# Shaping a minibinder against an MmcQ/YjbR family protein

The target is an MmcQ/YjbR family DNA-binding protein from Actinomycetota.

Target sequence: MKPGEALDHALAKPGAWPDEPWEGDTVAKVDAKIFCFGGARTVGVKCGVTREEADEWLRAYPQDAAVMPYIGRNGWNTLTMGGAISDEEILEAIDTSYRLVVEKLPKSRRPAGWEG

Starting minibinder: SEEEIIRELREFMEKFYDEFPDEEDAGVFSYAMGIIARSRSLEEVIREVRRRLSPRNAALILRLIEFFERERRRQ

Predicted starting complex, target first:
């Protein structure tokens, strides 16, 4: 997957918008919440409601999935693209992260069409 | 020494690891820990934080650094 394609996928989600909370990195947000951290060869995404649930990725892809520093206790992983994780699985992980983040928003703040 | 101050700052900042339930704040904190790891002095940390973070996010980190400095003076 080329750089930027994962972020483009994220930004196509309903209500998604880009932000740069620090120099050099773009994140995808819905409402005021990040659901995808864009990297050159990585994405940071919420892979489960819990750390334990998200750890399944680490077992499946020990070379390409890792706990995100500091935010990882809330189920966030760094996924490396171009390795063992297929492009399809990366995009599905972004979709999962978007859903998990939106589900925590008050219903009045959830974008129209967020479910699909 | 500056090396000792940086080590103390890193240890101080790690006390707040679980204090940032907001995903953006946690990400900003993680980025700042990278700056601290690469810096040789507190002055360099402050300069890099101001330069690389948005004003809002820099303020978050700078308040923590300010609190660290106050705690060091009490000792």
């Amino acid at each position: 997957m080329k750089p930027g394609e994962a972020l483009d996928h994220a930004l196509a989600k309903p209500g998604a918008w880009p932000d740069e909370p620090w120099e050099g990195d773009t994140v995808a947000k819905v409402d005021a919440k990040i659901f995808c951290f864009g990297g050159a060869r990585t994405v940071g995404v919420k892979c489960g409601v819990t750390r334990e649930e998200a750890d399944e990725w680490l077992r499946a892809y020990p070379q390409d999935a890792a706990v995100m520093p500091y935010i990882g206790r809330n189920g966030w992983n760094t996924l490396t693209m171009g390795g063992a994780i297929s492009d399809e699985e990366i995009l599905e992980a972004i979709d999962t992260s978007y859903r998990l983040v939106v589900e925590k928003l008050p219903k009045s703040r959830r974008p129209a069409g967020w479910e699909g | 020494s500056e090396e000792e101050i940086i080590r103390e700052l890193r240890e101080f900042m790690e006390k707040f690891y679980d204090e940032f339930p907001d995903e953006e704040d946690a990400g900003v904190f993680s980025y700042a820990m990278g700056i601290i790891a690469r810096s040789r002095s507190l002055e360099e940390v402050i300069r890099e934080v101001r330069r690389r973070l948005s004003p809002r996010n820099a303020a978050l980190i700078l308040r923590l650094i300010e609190f660290f400095e106050r705690e060091r003076r009490r000792q």

Structures and outcomes alike are computed rather than measured, with each mutation's effect inferred from how a structure prediction model rates the interface.

## Binder helix 2 and its surroundings

The first variant, L53M in a binder loop, is about as likely to bind as the start, by the model. Methionine is a more flexible hydrophobic side chain than leucine, but neither design is placed reliably on the target, so there are no contacts to compare. The start remains the current lead.

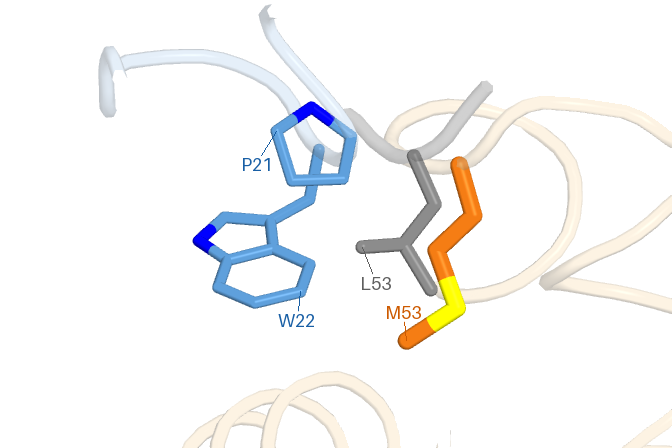
L53M near target P21 and W22, with the old side chain gray, the new one orange and target residues blue. Only one of the repeated predictions is pictured each time, with dashes for its possible hydrogen bonds; a bond that most other predictions lack is treated as absent in the text.

E14G/E24K/N57S, spread over binder helices 1, 2 and 4, is disfavored by the calculation. Glycine may loosen a helix and lysine reverses a charge, but the docking stays uncertain and no single mutation can be blamed.

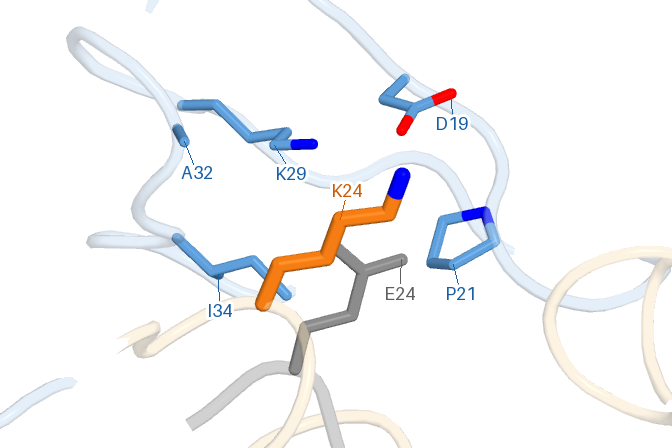
E24K with target D19, P21, K29, A32 and I34.

E24H alone is also disfavored. It trades an acid on helix 2 for a mostly neutral ring, which suggests the charge is useful, though there are no dependable contacts to show how.

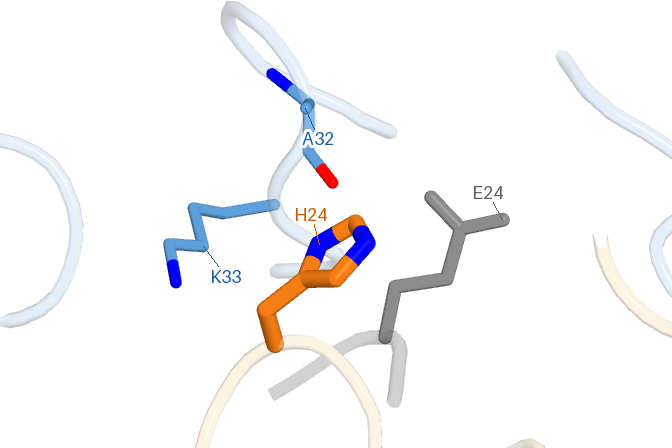
E24H near target A32 and K33, with the old binder laid onto the new pose.

The calculation is indifferent to Y31E, further along helix 2. Exchanging an aromatic ring for an acid leaves the binder's position unresolved, and the tyrosine stays.

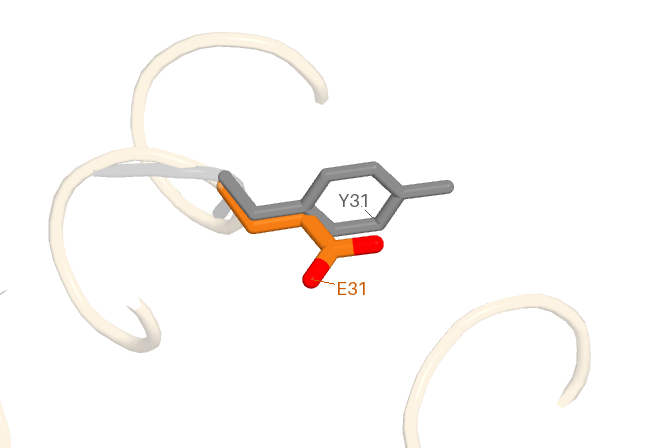
Y31E, with the old binder laid onto the new pose and no target residue close enough to draw.

With E14P/L53P, binding becomes less likely, by the model. Proline could disrupt helix 1 or restrict the loop at position 53; without a trustworthy complex, both are guesses.

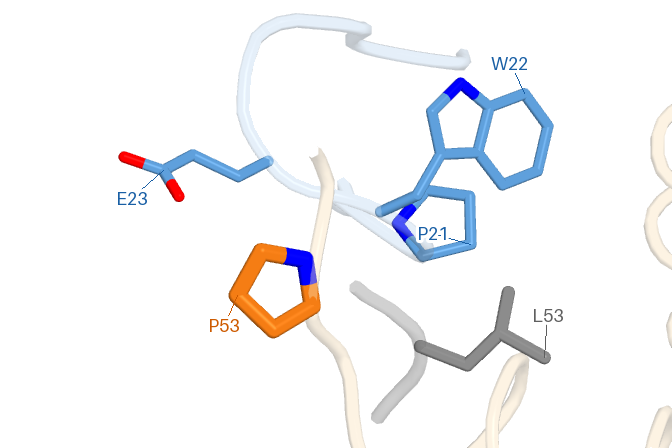
L53P beside target P21, W22 and E23.

The calculation disfavors N57E in helix 4. A neutral amide becomes a longer, charged side chain, but neither has a defined partner that would explain the result.

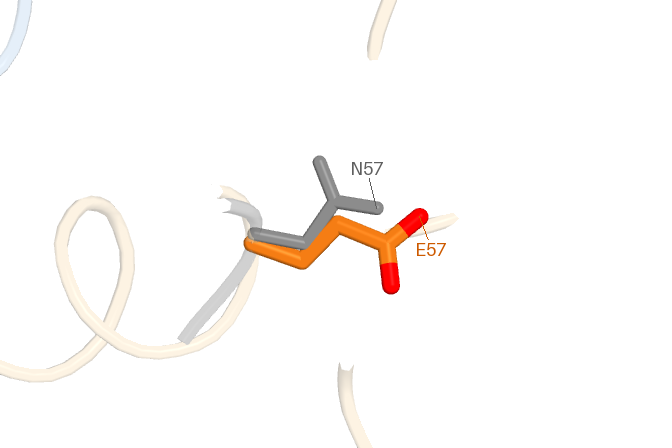
N57E, with the old binder laid onto the new pose and no target residue within drawing range.

D18A/V28E/S54F is likewise disfavored. It removes an acid from one loop, adds one to helix 2 and puts a bulky ring in another loop. The binder still has no settled position, and the effects cannot be separated.

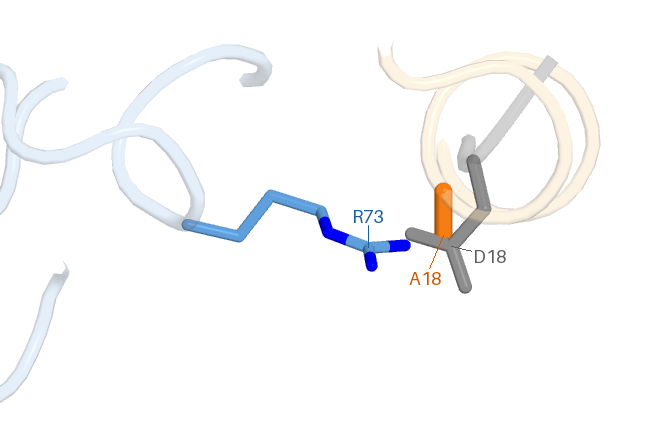
D18A with target R73.

E23A, in binder helix 2, is favored by the calculation and becomes the current lead. The binder now docks in a well-defined way, with its A23 against target F37 and W76. A methyl group plausibly suits this aromatic patch better than a long carboxylate, which is costly to take out of water.

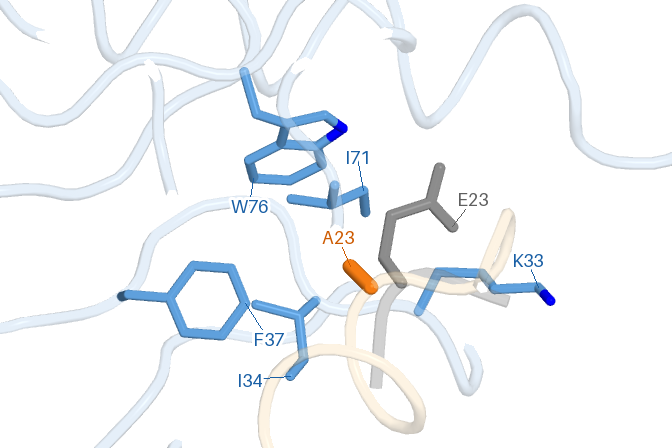
E23A among target K33, I34, F37, I71 and W76.

## Around target Y70 and W22

Adding F20H/A26L makes the design far less likely to bind, by the model. In the current lead, loop residue F20 grazes target Y70, I71 and N74, while binder A26 in helix 2 rests on target Y70 and I71. The variant loses its defined docking altogether. Leucine may be too large for the alanine's space, although the histidine could also contribute.

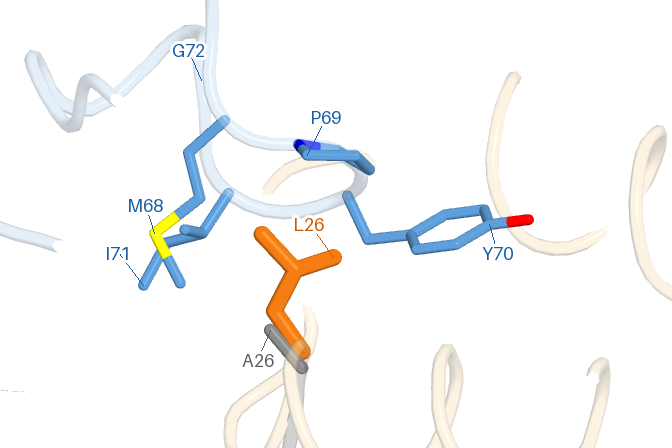
A26L with target M68, P69, Y70, I71 and G72, the variant laid onto the earlier design's pose.

The calculation favors Y17S, in the loop after binder helix 1, and it is carried forward. Both tyrosine and serine lie against target Y70, so the contacts do not explain the gain. Perhaps a smaller residue lets the loop settle more easily beside that ring.

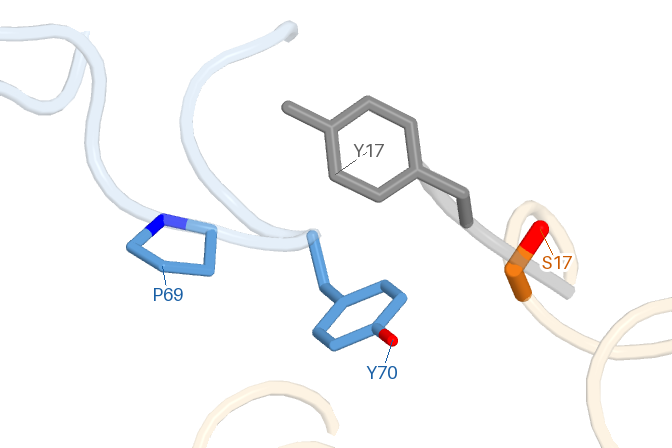
Y17S beside target P69 and Y70.

E14D/L53M raises the modelled likelihood of binding and becomes the current lead. The shorter acid in helix 1 loses a hydrogen bond to target Y70, and where binder L53 packed against target W22, methionine only brushes that ring and the neighboring P21. Meanwhile binder E19 gains packing with target Y70 and I71 and a hydrogen bond to the I71 backbone, so the benefit may be indirect. L53M alone made no difference in the undocked start, which does not tell us which mutation matters here.

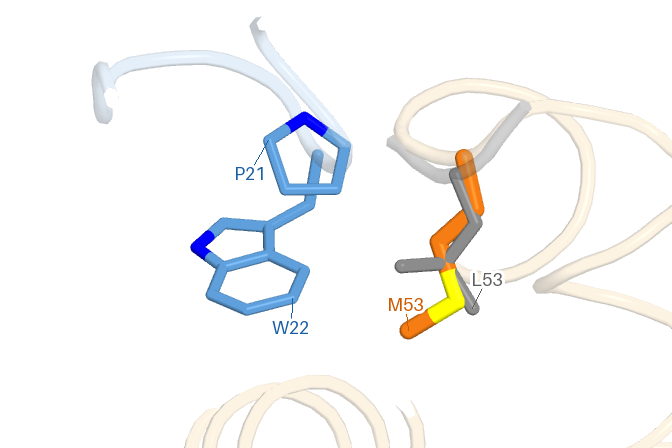
L53M next to target P21 and W22.

V28A/F29I/N57P is favored too, and all three mutations are kept. In binder helix 2, the smaller residues retain their partners: target W22 for position 28 and target Y70 for position 29. Binder N57 donated a hydrogen bond to the backbone of target P21, whereas the proline nestles against target P21 and W22.

Elsewhere, binder E24 and M53 now press on target W22 and binder D18 meets target R73, while binder E19 loses its recent contacts. Proline pairs well with aromatic rings and is often tolerated near the start of a helix. A snugger enclosure of the target tryptophan is a reasonable explanation, but the credit belongs to the set.

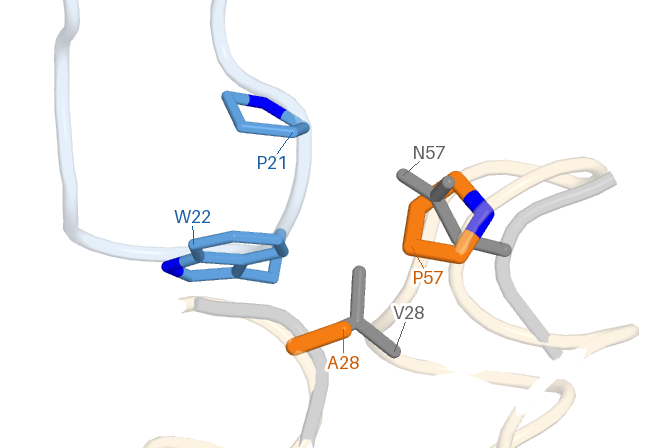
N57P and V28A around target P21 and W22.

## Binder helices 1 and 2

I5V leaves the predicted chance of binding essentially unchanged and is not kept. Neither side chain at this helix 1 position makes lasting contact with the target, so it is unsurprising that trimming one carbon matters little.

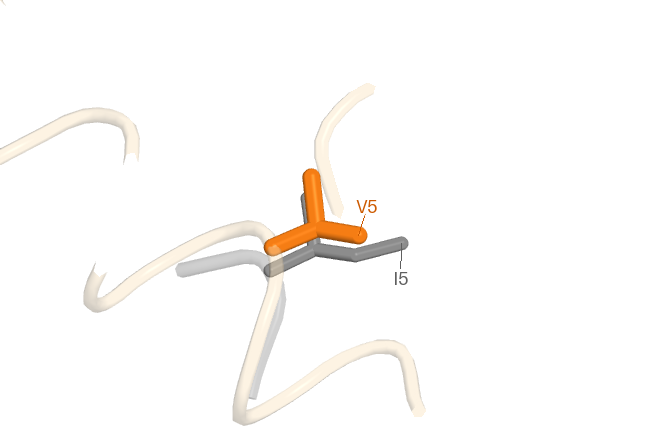
I5V, with no target residue near enough to draw.

A23E/M53L, which restores two starting residues, is disfavored by the calculation. The glutamate touches target I71 and W76 and even hydrogen-bonds to the latter, but gives up alanine's contact with target F37. Leucine still reaches target W22, yet binder E24 and P57 come off that ring, and binder R52 stops packing against target E23. The new hydrogen bond apparently cannot pay for a poorer overall fit. That agrees with the E23A result, though the leucine may share responsibility.

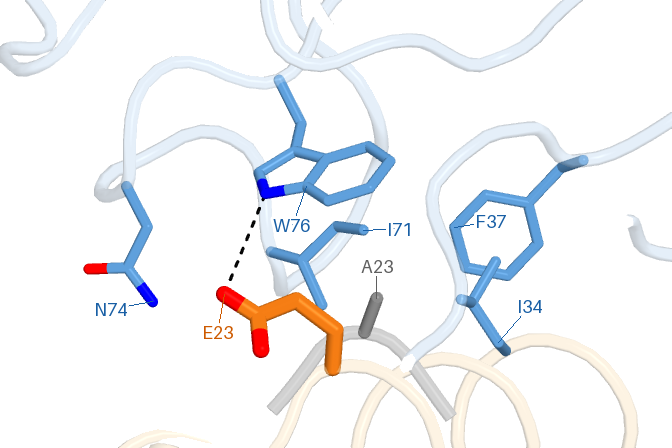
A23E among target I34, F37, I71, N74 and W76.

A28G is neither favored nor disfavored, so the current lead keeps its alanine. Removing the methyl group from helix 2 reduces packing against target W22 to a glancing touch, which suggests this particular contact contributes little.

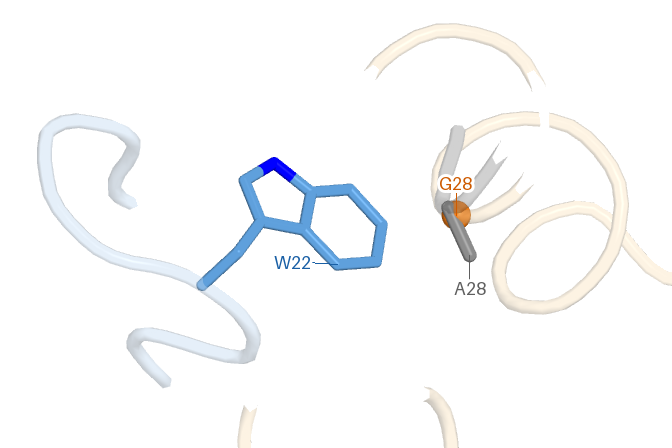
A28G beside target W22.

With E24R, the design is much less likely to bind, by the model. Binder E24 forms a salt bridge with target K29 and lies against target W22 and I34; arginine keeps only the I34 contact. The glutamate also sits near target D19, so reversing its charge might look attractive. The pairing with the target lysine seems to matter more than that repulsion, consistent with the earlier disfavored variants carrying histidine or lysine here.

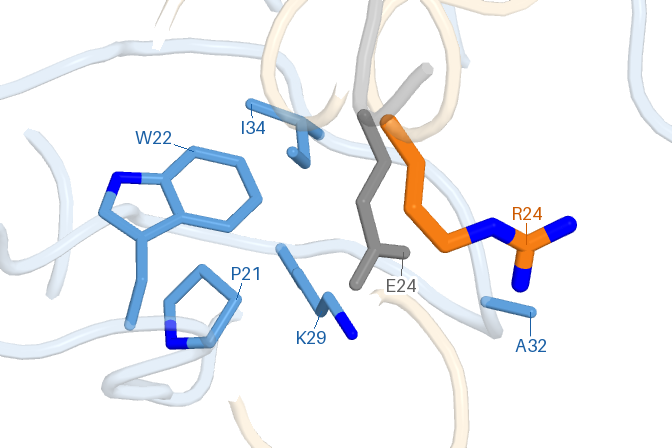
E24R with target P21, W22, K29, A32 and I34.

## Along target D19 to E23

The calculation strongly disfavors F20Y/R52I. Binder R52, in helix 3, forms a salt bridge with target E23; isoleucine preserves the packing and the backbone hydrogen bond to that residue but cannot pair with its charge. At binder position 20, tyrosine skims target Y70 and N74 and no longer reaches I71. Packing is also lost between binder D18 and target R73, and between binder E24 and target W22. The missing salt bridge is a likely cause, but this is the second large setback involving binder F20, and neither position is tested alone.

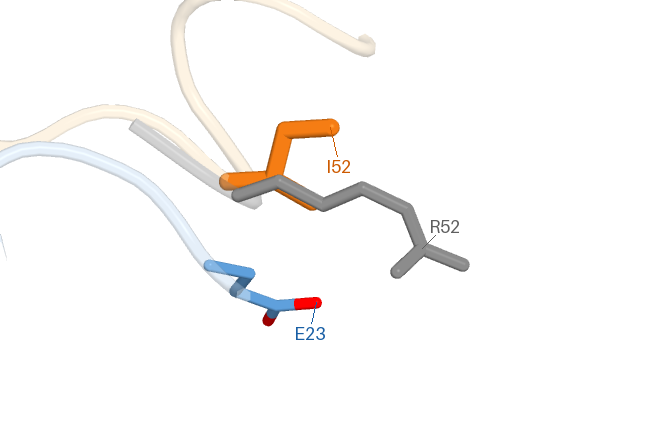
R52I facing target E23.

S54K, in the loop before binder helix 4, is favored and becomes the current lead. Serine's hydrogen bonds to the backbone of target E20 and P21 give way to a salt bridge with target D19. The lysine lies along both of those target residues, and the main-chain hydrogen bond with P21 survives. The charge pairing appears to outweigh the losses, which include the packing of binder D18 against target R73 and of binder R52 against target E23.

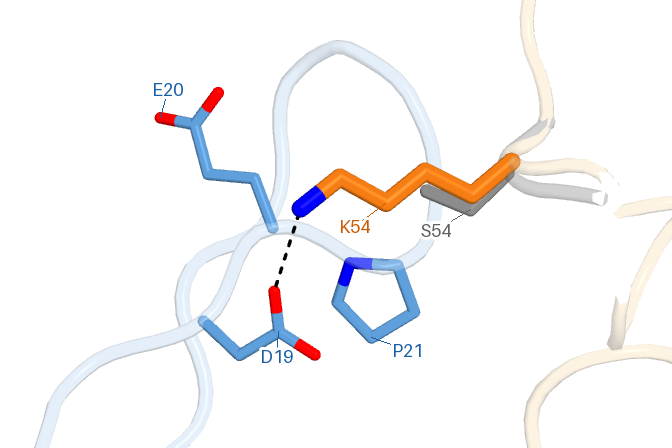
S54K alongside target D19, E20 and P21.

## The whole interface

The best design carries E14D/Y17S/E23A/V28A/F29I/L53M/S54K/N57P. By the model, it is far more likely to bind than the start, and its interface is predicted with confidence.

Final sequence: SEEEIIRELREFMDKFSDEFPDAEDAGAISYAMGIIARSRSLEEVIREVRRRMKPRPAALILRLIEFFERERRRQ

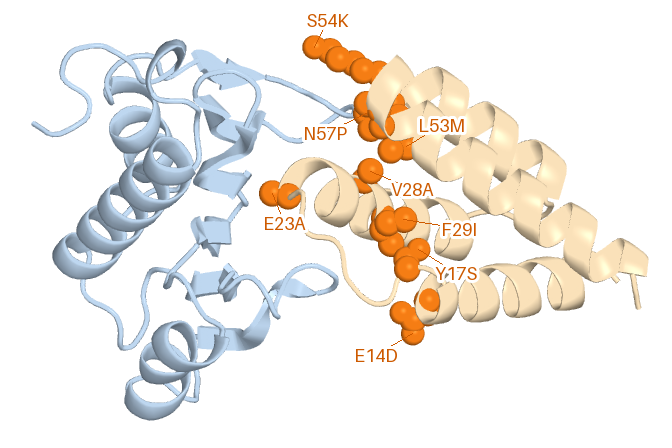
The final complex, with the target pale blue, the binder pale orange and side chains that differ from the start as orange spheres.

In this complex, binder D14 hydrogen-bonds to target Y70, and binder E19 to the backbone of target I71, G72 and R73. Contacts at both binder positions come and go between variants, so they deserve caution. Binder D22 also pairs with target K33.

The predictions favor a small nonpolar residue at binder position 23, against target F37 and W76. They favor surrounding target W22 with binder A28, Y31, M53 and P57, although glycine serves about as well at 28. Around target Y70, the favored design uses modest side chains: binder S17, A26 and I29.

They also favor locally matched charges: an acid at binder position 24 for target K29, a lysine at 54 for target D19, and probably an arginine at 52 for target E23. The binder changes to avoid, by the model, are glutamate at 23 and a positive charge at 24 and, less certainly because they come only in pairs, enlarging A26 or replacing F20 or R52.